Replacements in a nanobody modelled against carbamoyl-phosphate synthase

The target was carbamoyl-phosphate synthase (glutamine-hydrolyzing) from Eubacteriales, possibly just one domain of it: MGIAKTFPDALYKGIIATGIKLPKKGGAILMTVRDTDKPELIQLAEEFEKLGFELYATGKTANMLNNQGIATNAVKKIGEGEPNLLDLIESGKISLIINTPTKGRKPERDGFKIRRKAVEMSIPCLTSLDTARAVLECIKLGKNEKDLGVLDLSVFNN

The starting binder was a 124-residue nanobody, numbered sequentially along its chain: QVQLVESGGGSVQAGGSLRLSCAASGSIDRRLIMAWFRQAPGKGREGVAVIDDGTLYADAVKGRFTISQDNAKNTLYLQMNSLKPEDTAMYYCAARYAADNPELSLEENFLRYWGQGTQVTVSS

The two are predicted to dock like this:
């Protein structure tokens, strides 16, 4: 069992221990978040764009981000015709998915399909903005799998 | 990171013409949407024109100003004809990365990267 030297290192090692593959700079990120998370997403998306990531989001999210100067490609929701979220995930362009489920009112059927497809394609799917922030900070520090040994740490999923 | 440098500003009499240029450089990994903004003394910065596949102009400059770009050189131009004293302002080049989305906007927040500006002065 290894001991992390700092909070960012501990978070990074925990992420690696869960098998989450950090996306490389220049990859593409798909974002489908619940309405209450959209304001917080602006700051994350801006930072991902600064790092060179290509951003994809569903309509209202994409419009919001573009109106803030954050280049975001719009993608259709499942059931809005083709090509949609699942087609994009299947294309192999996406290296990270941020999907925050709807709180408690109705089951999110699209969320299940997205997460299932992500597993099939071996794409990390983060279900909280706290985890997405942690991944962002790890990328900013330049950490990668080679910098860490094997750790037995808790999963950072929410 | 995108860096923007404007040139071509100066003084001209009303009715005259000027051509502004803006060179984009740095780590540019995708197509840019580019724009001109201007700020008169004591006023807010306002959009003048934006270009991507199409163009969008502020009403005050339609028919007199023409925005264009040379994508091969990441260079933006603004041809300003029939200049008026009210066109006197600091002119800024601005840019953002393009996406598979939507309507061009003259709102300041639509743009991400900004130059330091070039002064245009139009005398009576």

The site combined helical target residues (Glu46, Glu49, Asn63, Asn66, Asn67), a loop from Gly69 to Thr72, and the strand residues Asn73 and Ala74. The nanobody met it mainly through CDR3. Nothing was measured in a lab: every structure was predicted, and every effect was called by computation. Each mutant was built on and compared with the reference, meaning the best design up to that point. Replacements were always in the binder, and in CDR3 unless noted.

1. The first mutant combined p.Asn109Gln, p.Phe110Arg and p.Arg112Tyr. Asn109 had made a backbone hydrogen bond with target Gly69, Phe110 had grazed target Asn66, Asn67 and Gly69, and Arg112 had formed salt bridges with target Glu46 and Glu49. Computed binding went down sharply, leaving no reliable pose. Tyrosine cannot form those salt bridges, one plausible cause among three changes.

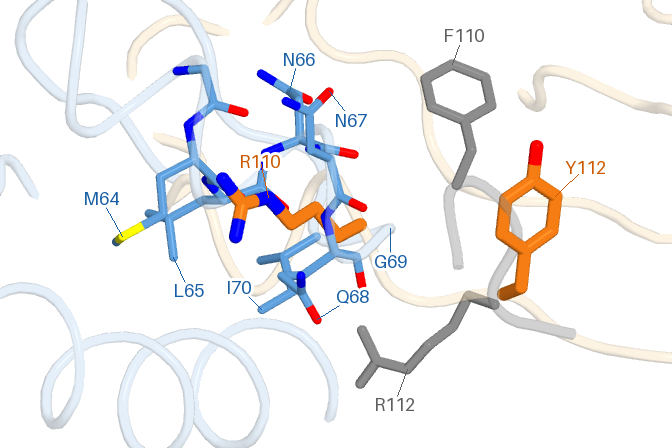
The replacements p.Arg112Tyr and p.Phe110Arg on the reference pose near target Asn66 to Gly69, with old side chains gray, new ones orange and target residues blue. Each close-up shows one of several predicted models, with close polar atoms joined by dashes; some don't hold up in repeat predictions, and the text doesn't count them.

2. Next, p.Ile33Leu in CDR1 was paired with p.Tyr97Lys. Ile33 had no consistent target contact, and Tyr97 only brushed target Glu49 and Ala71. The result was a large predicted loss, with no trustworthy placement of the binder. Such sparse contacts did not explain it.

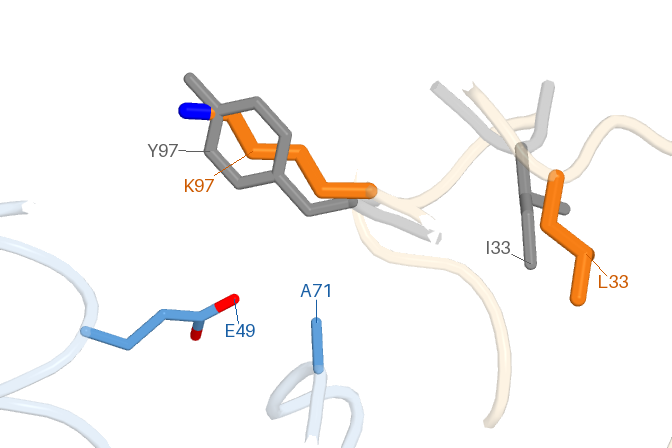
The replacements p.Tyr97Lys and p.Ile33Leu, with target Glu49 and Ala71.

3. This mutant carried p.Arg30His in CDR1 and p.Asp100Leu. Arg30 had lightly touched target Glu49, Phe53, Glu54 and Ala71, while Asp100 lay against target Asn73 and hydrogen-bonded to it through its backbone. Computed binding fell steeply, and the pose became uncertain. Less positive charge near the glutamates, or a greasy leucine beside a polar amide, may have contributed.

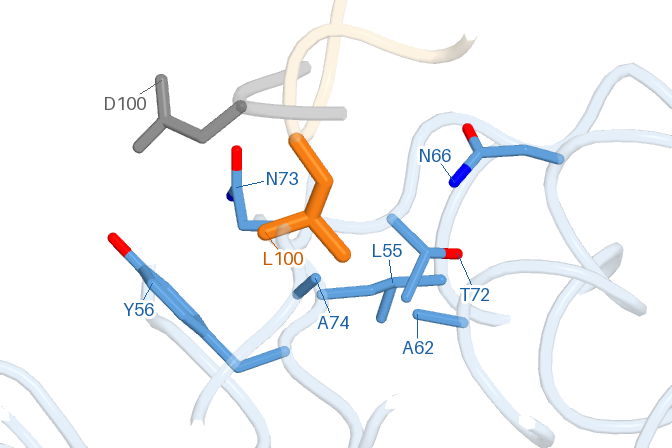
The replacement p.Asp100Leu on the reference pose, near target Thr72, Asn73 and Ala74.

4. Here p.Asp29Ser in CDR1 joined p.Arg96Asn and p.Asn101Phe. Of the old residues, only Arg96 had steady contacts, hydrogen-bonding to both the backbone and side chain of target Asn66. A large predicted loss followed, without a dependable pose. Asparagine may have been too short to reproduce arginine's bonds.

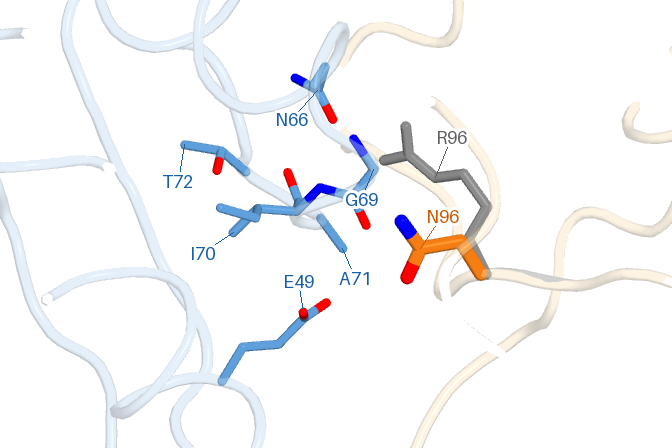
The replacement p.Arg96Asn on the reference pose, near target Asn66, Gly69 and Ala71.

5. The replacements were p.Ala99Leu, p.Pro102Ser and p.Arg112Phe. Ala99 had nestled against target Ala71, Thr72 and Asn73, Pro102 had skimmed target Asn66, and Arg112 had paired with the two glutamates. Computed binding dropped heavily, and no convincing complex emerged. Leucine could have crowded a snug spot, while phenylalanine offered the acidic patch no charge.

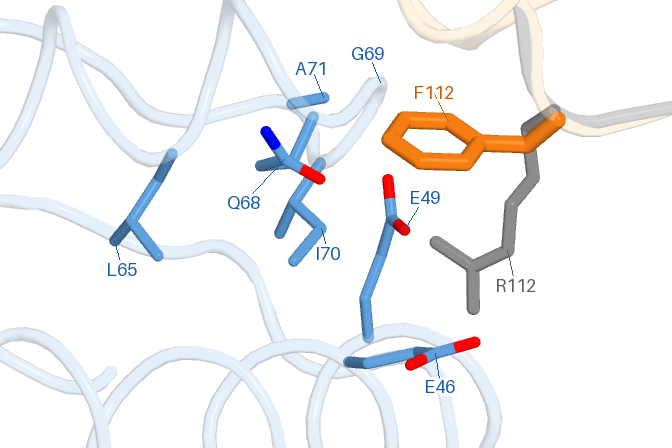
The replacement p.Arg112Phe on the reference pose, near target Glu46 and Glu49.

6. The pair p.Ile33Leu and p.Tyr97Lys returned, now with p.Pro102Val. Ile33 had lacked steady contacts, Tyr97 had brushed target Glu49 and Ala71, and Pro102 had skimmed target Asn66. Computed binding went up, and all three were kept in the new reference. Leu33 and Lys97 added no contacts, but Val102 packed against Asn66. Binder Arg96 now packed there too, and binder Asn101 gained packing and a hydrogen bond to the backbone of target Ala74. Only the valine separated this from mutant 2, so it made the difference in that background, perhaps by freeing the loop from proline's constraint while supplying a compact packing surface.

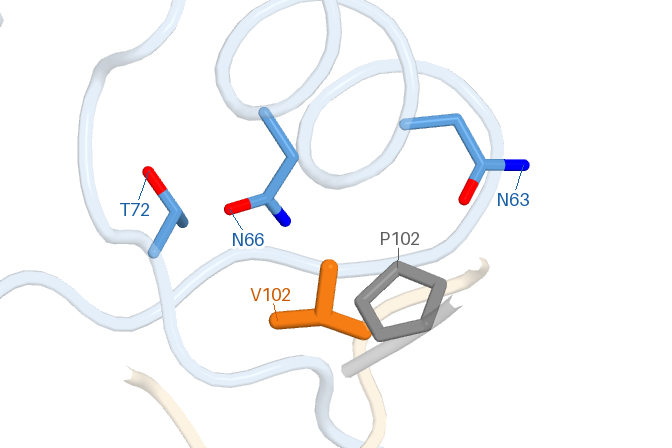
The replacement p.Pro102Val, with target Asn63, Asn66 and Thr72.

7. This mutant brought together p.Val102Asp, p.Ser105Ala and p.Phe110Asp. Val102 and Phe110 had both rested on target Asn66, and Ser105 had just reached target Asn67. The predicted loss was large, with no settled pose. Two carboxylates probably made poor substitutes for nonpolar packing around one asparagine.

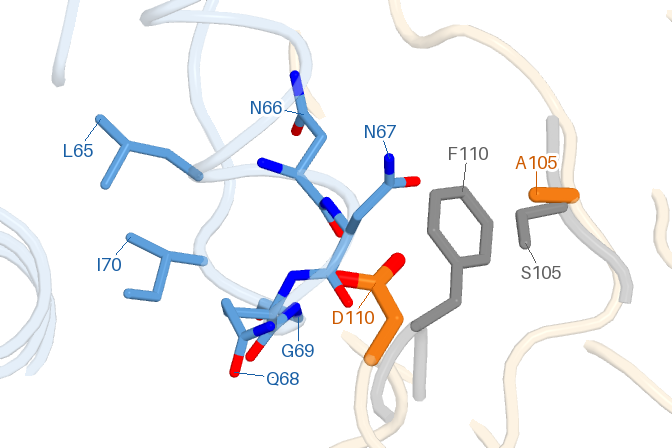
The replacements p.Phe110Asp and p.Ser105Ala on the reference pose, near target Asn66, Asn67 and Gly69.

8. Then came p.Lys97His, p.Asp100Lys and p.Glu107Gly. Lys97 had grazed target Glu49 and Ala71, and Glu107 had no regular partner. Asp100 had packed against target Asn73 and used its backbone to bond with Asn73 and Ala74. This gave a predicted gain and became the reference. His97 and Gly107 changed no contacts, and Lys100 kept those of aspartate, although it sat near the like-charged target Lys93. Removing two acidic residues might have suited a site bearing glutamates, but the contacts did not account for the gain.

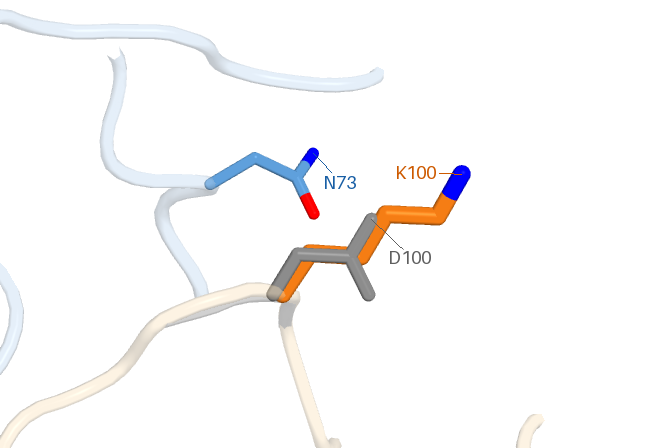
The replacement p.Asp100Lys, with target Asn73.

9. The next set was p.Val102Tyr, p.Glu103Pro and p.Asn109Val. Val102 had packed against target Asn66, Glu103 had brushed target Asn63, and Asn109 had shared a backbone bond with target Gly69. Computed binding went far down, and the placement was unreliable. A bulky ring, a proline and a branched side chain could each have distorted the loop.

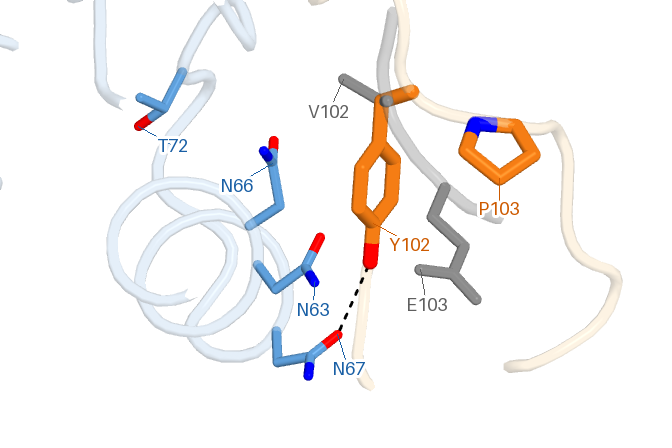
The replacements p.Val102Tyr and p.Glu103Pro, with target Asn63, Asn66, Asn67 and Thr72.

10. In this mutant, p.Arg30His accompanied p.Arg96Gly and p.Ala99Thr. Arg30 by now formed a salt bridge with target Glu49, Arg96 bonded to and packed against target Asn66, and Ala99 sat on target Ala71 to Asn73. A steep predicted loss left no credible pose. Glycine removed the side chain that had held Asn66, though the other two changes could also have hurt.

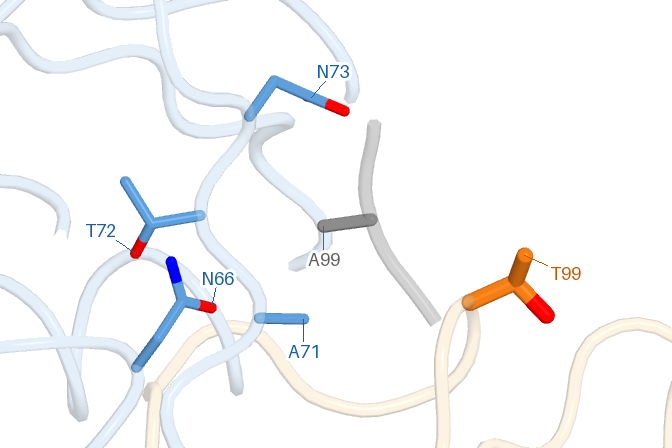
The replacement p.Ala99Thr on the reference pose, near target Ala71, Thr72 and Asn73.

11. Here the changes were p.Arg96His, p.Ser105Ala and p.Phe110Ala. Arg96 and Phe110 had both engaged target Asn66, with Ser105 at the fringe of target Asn67. Computed binding declined sharply, and the binder had no well-defined position. Histidine's shorter reach and the missing phenyl ring probably left Asn66 less well covered.

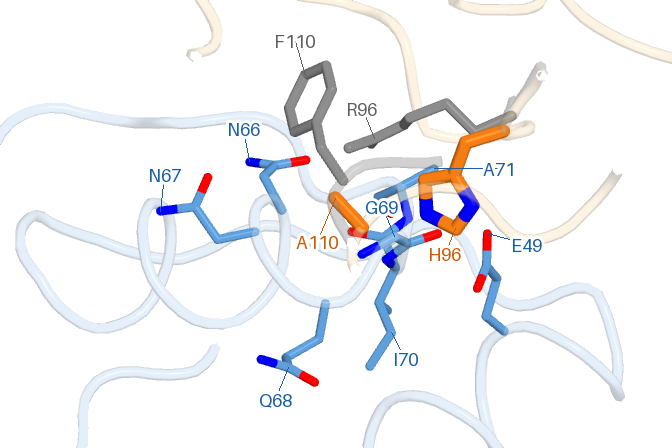
The replacements p.Arg96His and p.Phe110Ala on the reference pose, near target Asn66, Asn67 and Gly69.

12. This one combined p.Arg96Gln, p.Glu103Ser and p.Arg112Ser. Arg96 had held target Asn66, Glu103 had grazed target Asn63, and Arg112 had retained its salt bridge to target Glu46. The outcome was a large predicted loss with an unresolved pose. Losing both arginines plausibly weakened two polar anchors at once.

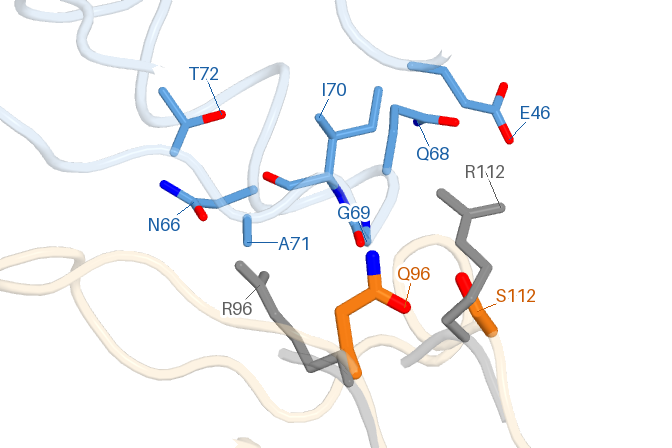
The replacements p.Arg96Gln and p.Arg112Ser on the reference pose, near target Glu46, Asn66 and Gly69.

13. The trio p.Lys100Val, p.Asn101Gly and p.Phe110Tyr followed. Lys100 and Asn101 had bonded along the target strand at Asn73 and Ala74, while Phe110 lay on target Asn66. Computed binding went down heavily, with no firm pose. Glycine may have loosened the segment following the strand, but its effect was not isolated.

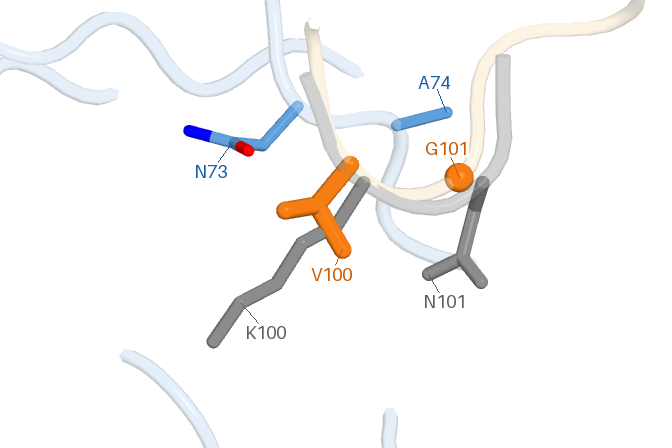
The replacements p.Lys100Val and p.Asn101Gly on the reference pose, near target Asn73 and Ala74.

14. Next were p.Arg30Ile, p.Lys100Arg and p.Phe110Trp. The old residues had contacted target Glu49, the Asn73 to Ala74 strand, and Asn66, respectively. Again the predicted loss was large and the pose doubtful. Isoleucine could not keep the salt bridge, and the other two replacements, though chemically conservative, added bulk that may not have fitted.

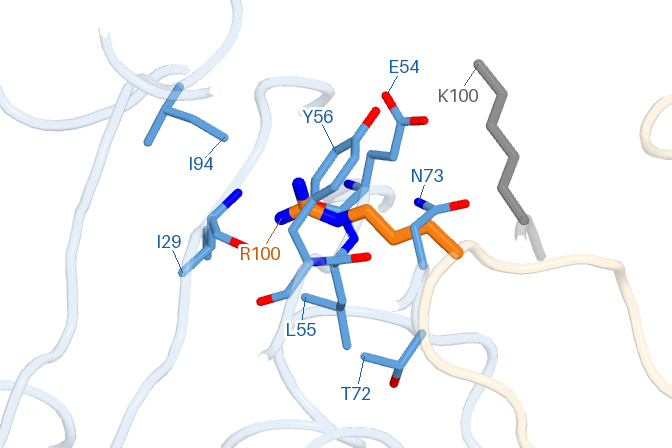
The replacement p.Lys100Arg on the reference pose, near target Glu54, Tyr56 and Asn73.

15. This mutant held p.Asn101Phe, p.Phe110Ser and p.Arg112His. Asn101 had hydrogen-bonded to the backbone of target Ala74, Phe110 had packed against target Asn66, and Arg112 had paired with target Glu46. Computed binding fell a long way, leaving no reliable complex. Each new side chain lacked a feature likely to have mattered: an amide, a large nonpolar face, or a stable positive charge.

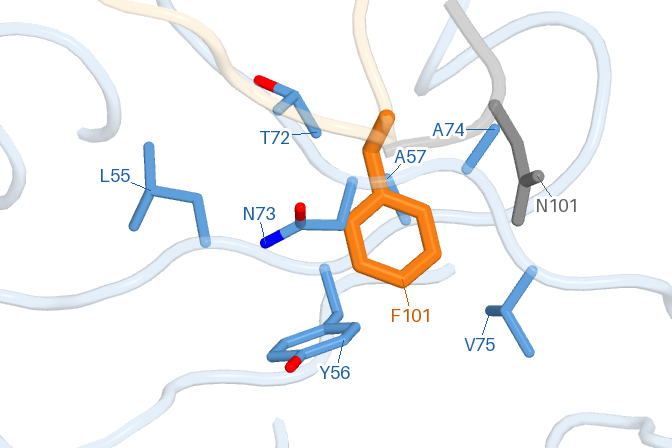
The replacement p.Asn101Phe on the reference pose, near target Asn73, Ala74 and Val75.

16. Here p.Lys100Pro was paired with p.Gly107Glu, which restored the starting residue. Lys100 had made backbone bonds with target Asn73 and Ala74, whereas Gly107 had no steady contact. A large predicted loss resulted, with no dependable pose. Proline was the likelier cause, since it lacks a backbone NH and Glu107 had been compatible with earlier poses.

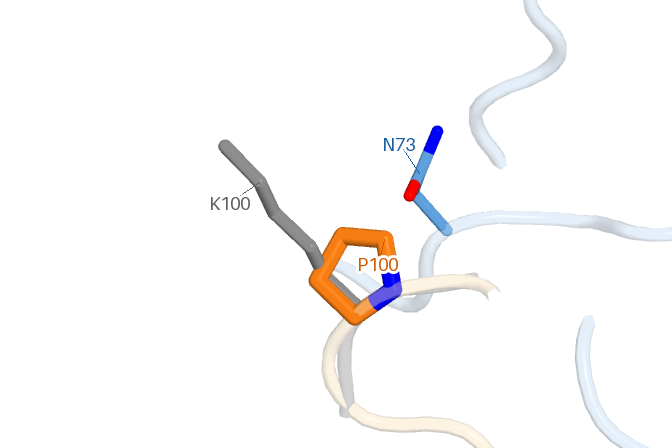
The replacement p.Lys100Pro on the reference pose, beside target Asn73.

17. The replacements p.Arg96Gln and p.Lys100Ile came together. Arg96 had held target Asn66, and Lys100 had followed target Asn73 and Ala74, close to target Lys93. Computed binding went down sharply, and the pose shifted. Gln96 left Asn66, bonding to the backbone of target Gly69 and packing against target Ala71. Binder Ala99 lost its Ala71 contact, and binder Arg112 its salt bridge to target Glu46. Ile100 kept the strand contacts without the charge conflict, which pointed to the lost arginine as the more probable cause.

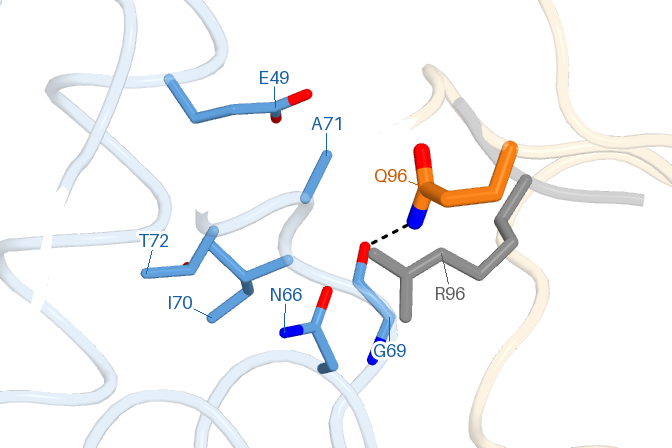
The replacement p.Arg96Gln, with target Asn66, Gly69 and Ala71.

18. This mutant paired p.His97Lys with p.Ala98Lys. His97 had lightly touched target Glu49 and Ala71, and Ala98 only Ala71. Computed binding went up, and both were kept. The lysines made the same glancing contacts, which did not explain the gain. Longer-range attraction to the target's glutamates was a possibility.

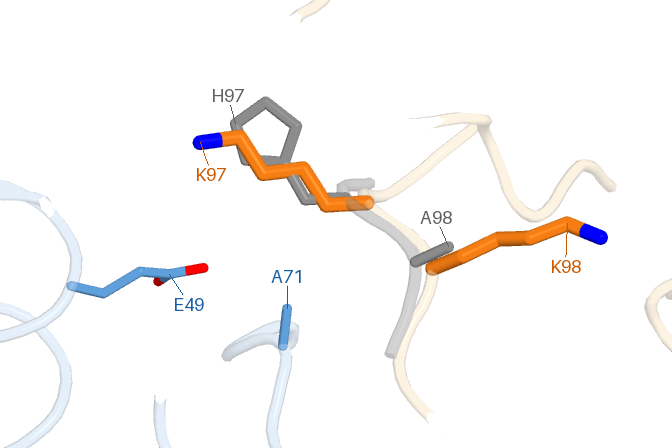
The replacements p.His97Lys and p.Ala98Lys, with target Glu49 and Ala71.

Mutant 18 was the best overall, with a confidently modelled interface and predicted binding far above the start. It carried p.Ile33Leu, p.Tyr97Lys, p.Ala98Lys, p.Asp100Lys, p.Pro102Val and p.Glu107Gly: QVQLVESGGGSVQAGGSLRLSCAASGSIDRRLLMAWFRQAPGKGREGVAVIDDGTLYADAVKGRFTISQDNAKNTLYLQMNSLKPEDTAMYYCAARKKAKNVELSLGENFLRYWGQGTQVTVSS

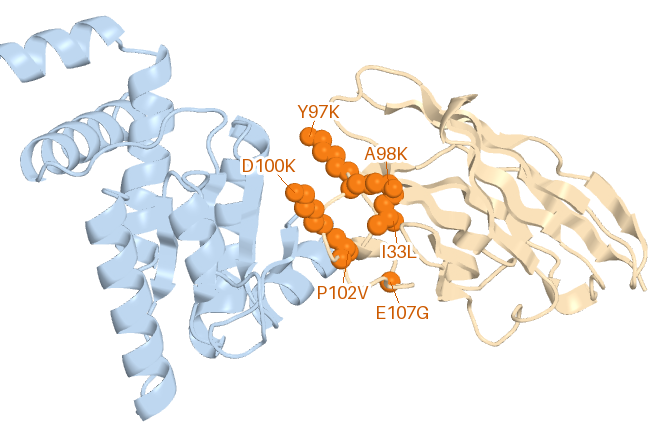
The final complex, with the target pale blue, the binder pale orange and side chains differing from the start as orange spheres.

For this target, the predictions favored surrounding Asn66 with three binder side chains: a long hydrogen-bond donor in Arg96, a compact nonpolar Val102 and an aromatic Phe110. Along target Ala71 to Ala74, they favored a small Ala99, a backbone at position 100 able to hydrogen-bond, and a polar Asn101. Binder Asn109 and Phe110 supplied backbone bonds to target Gly69 and Asn67, while a positive Arg112 paired with target Glu46 and bonded to the Gly69 backbone. Extra positive charge around binder positions 97 to 100 accompanied the predicted gains without forming salt bridges.

The predictions argued against replacing binder Arg96, Phe110 or Arg112, enlarging Ala99, or putting proline at position 100. Changing the CDR1 residue Arg30 also appeared only in mutants with predicted losses. Because every mutant held several replacements, these cautions rested on recurring patterns and chemistry, with Val102 the best-isolated contribution.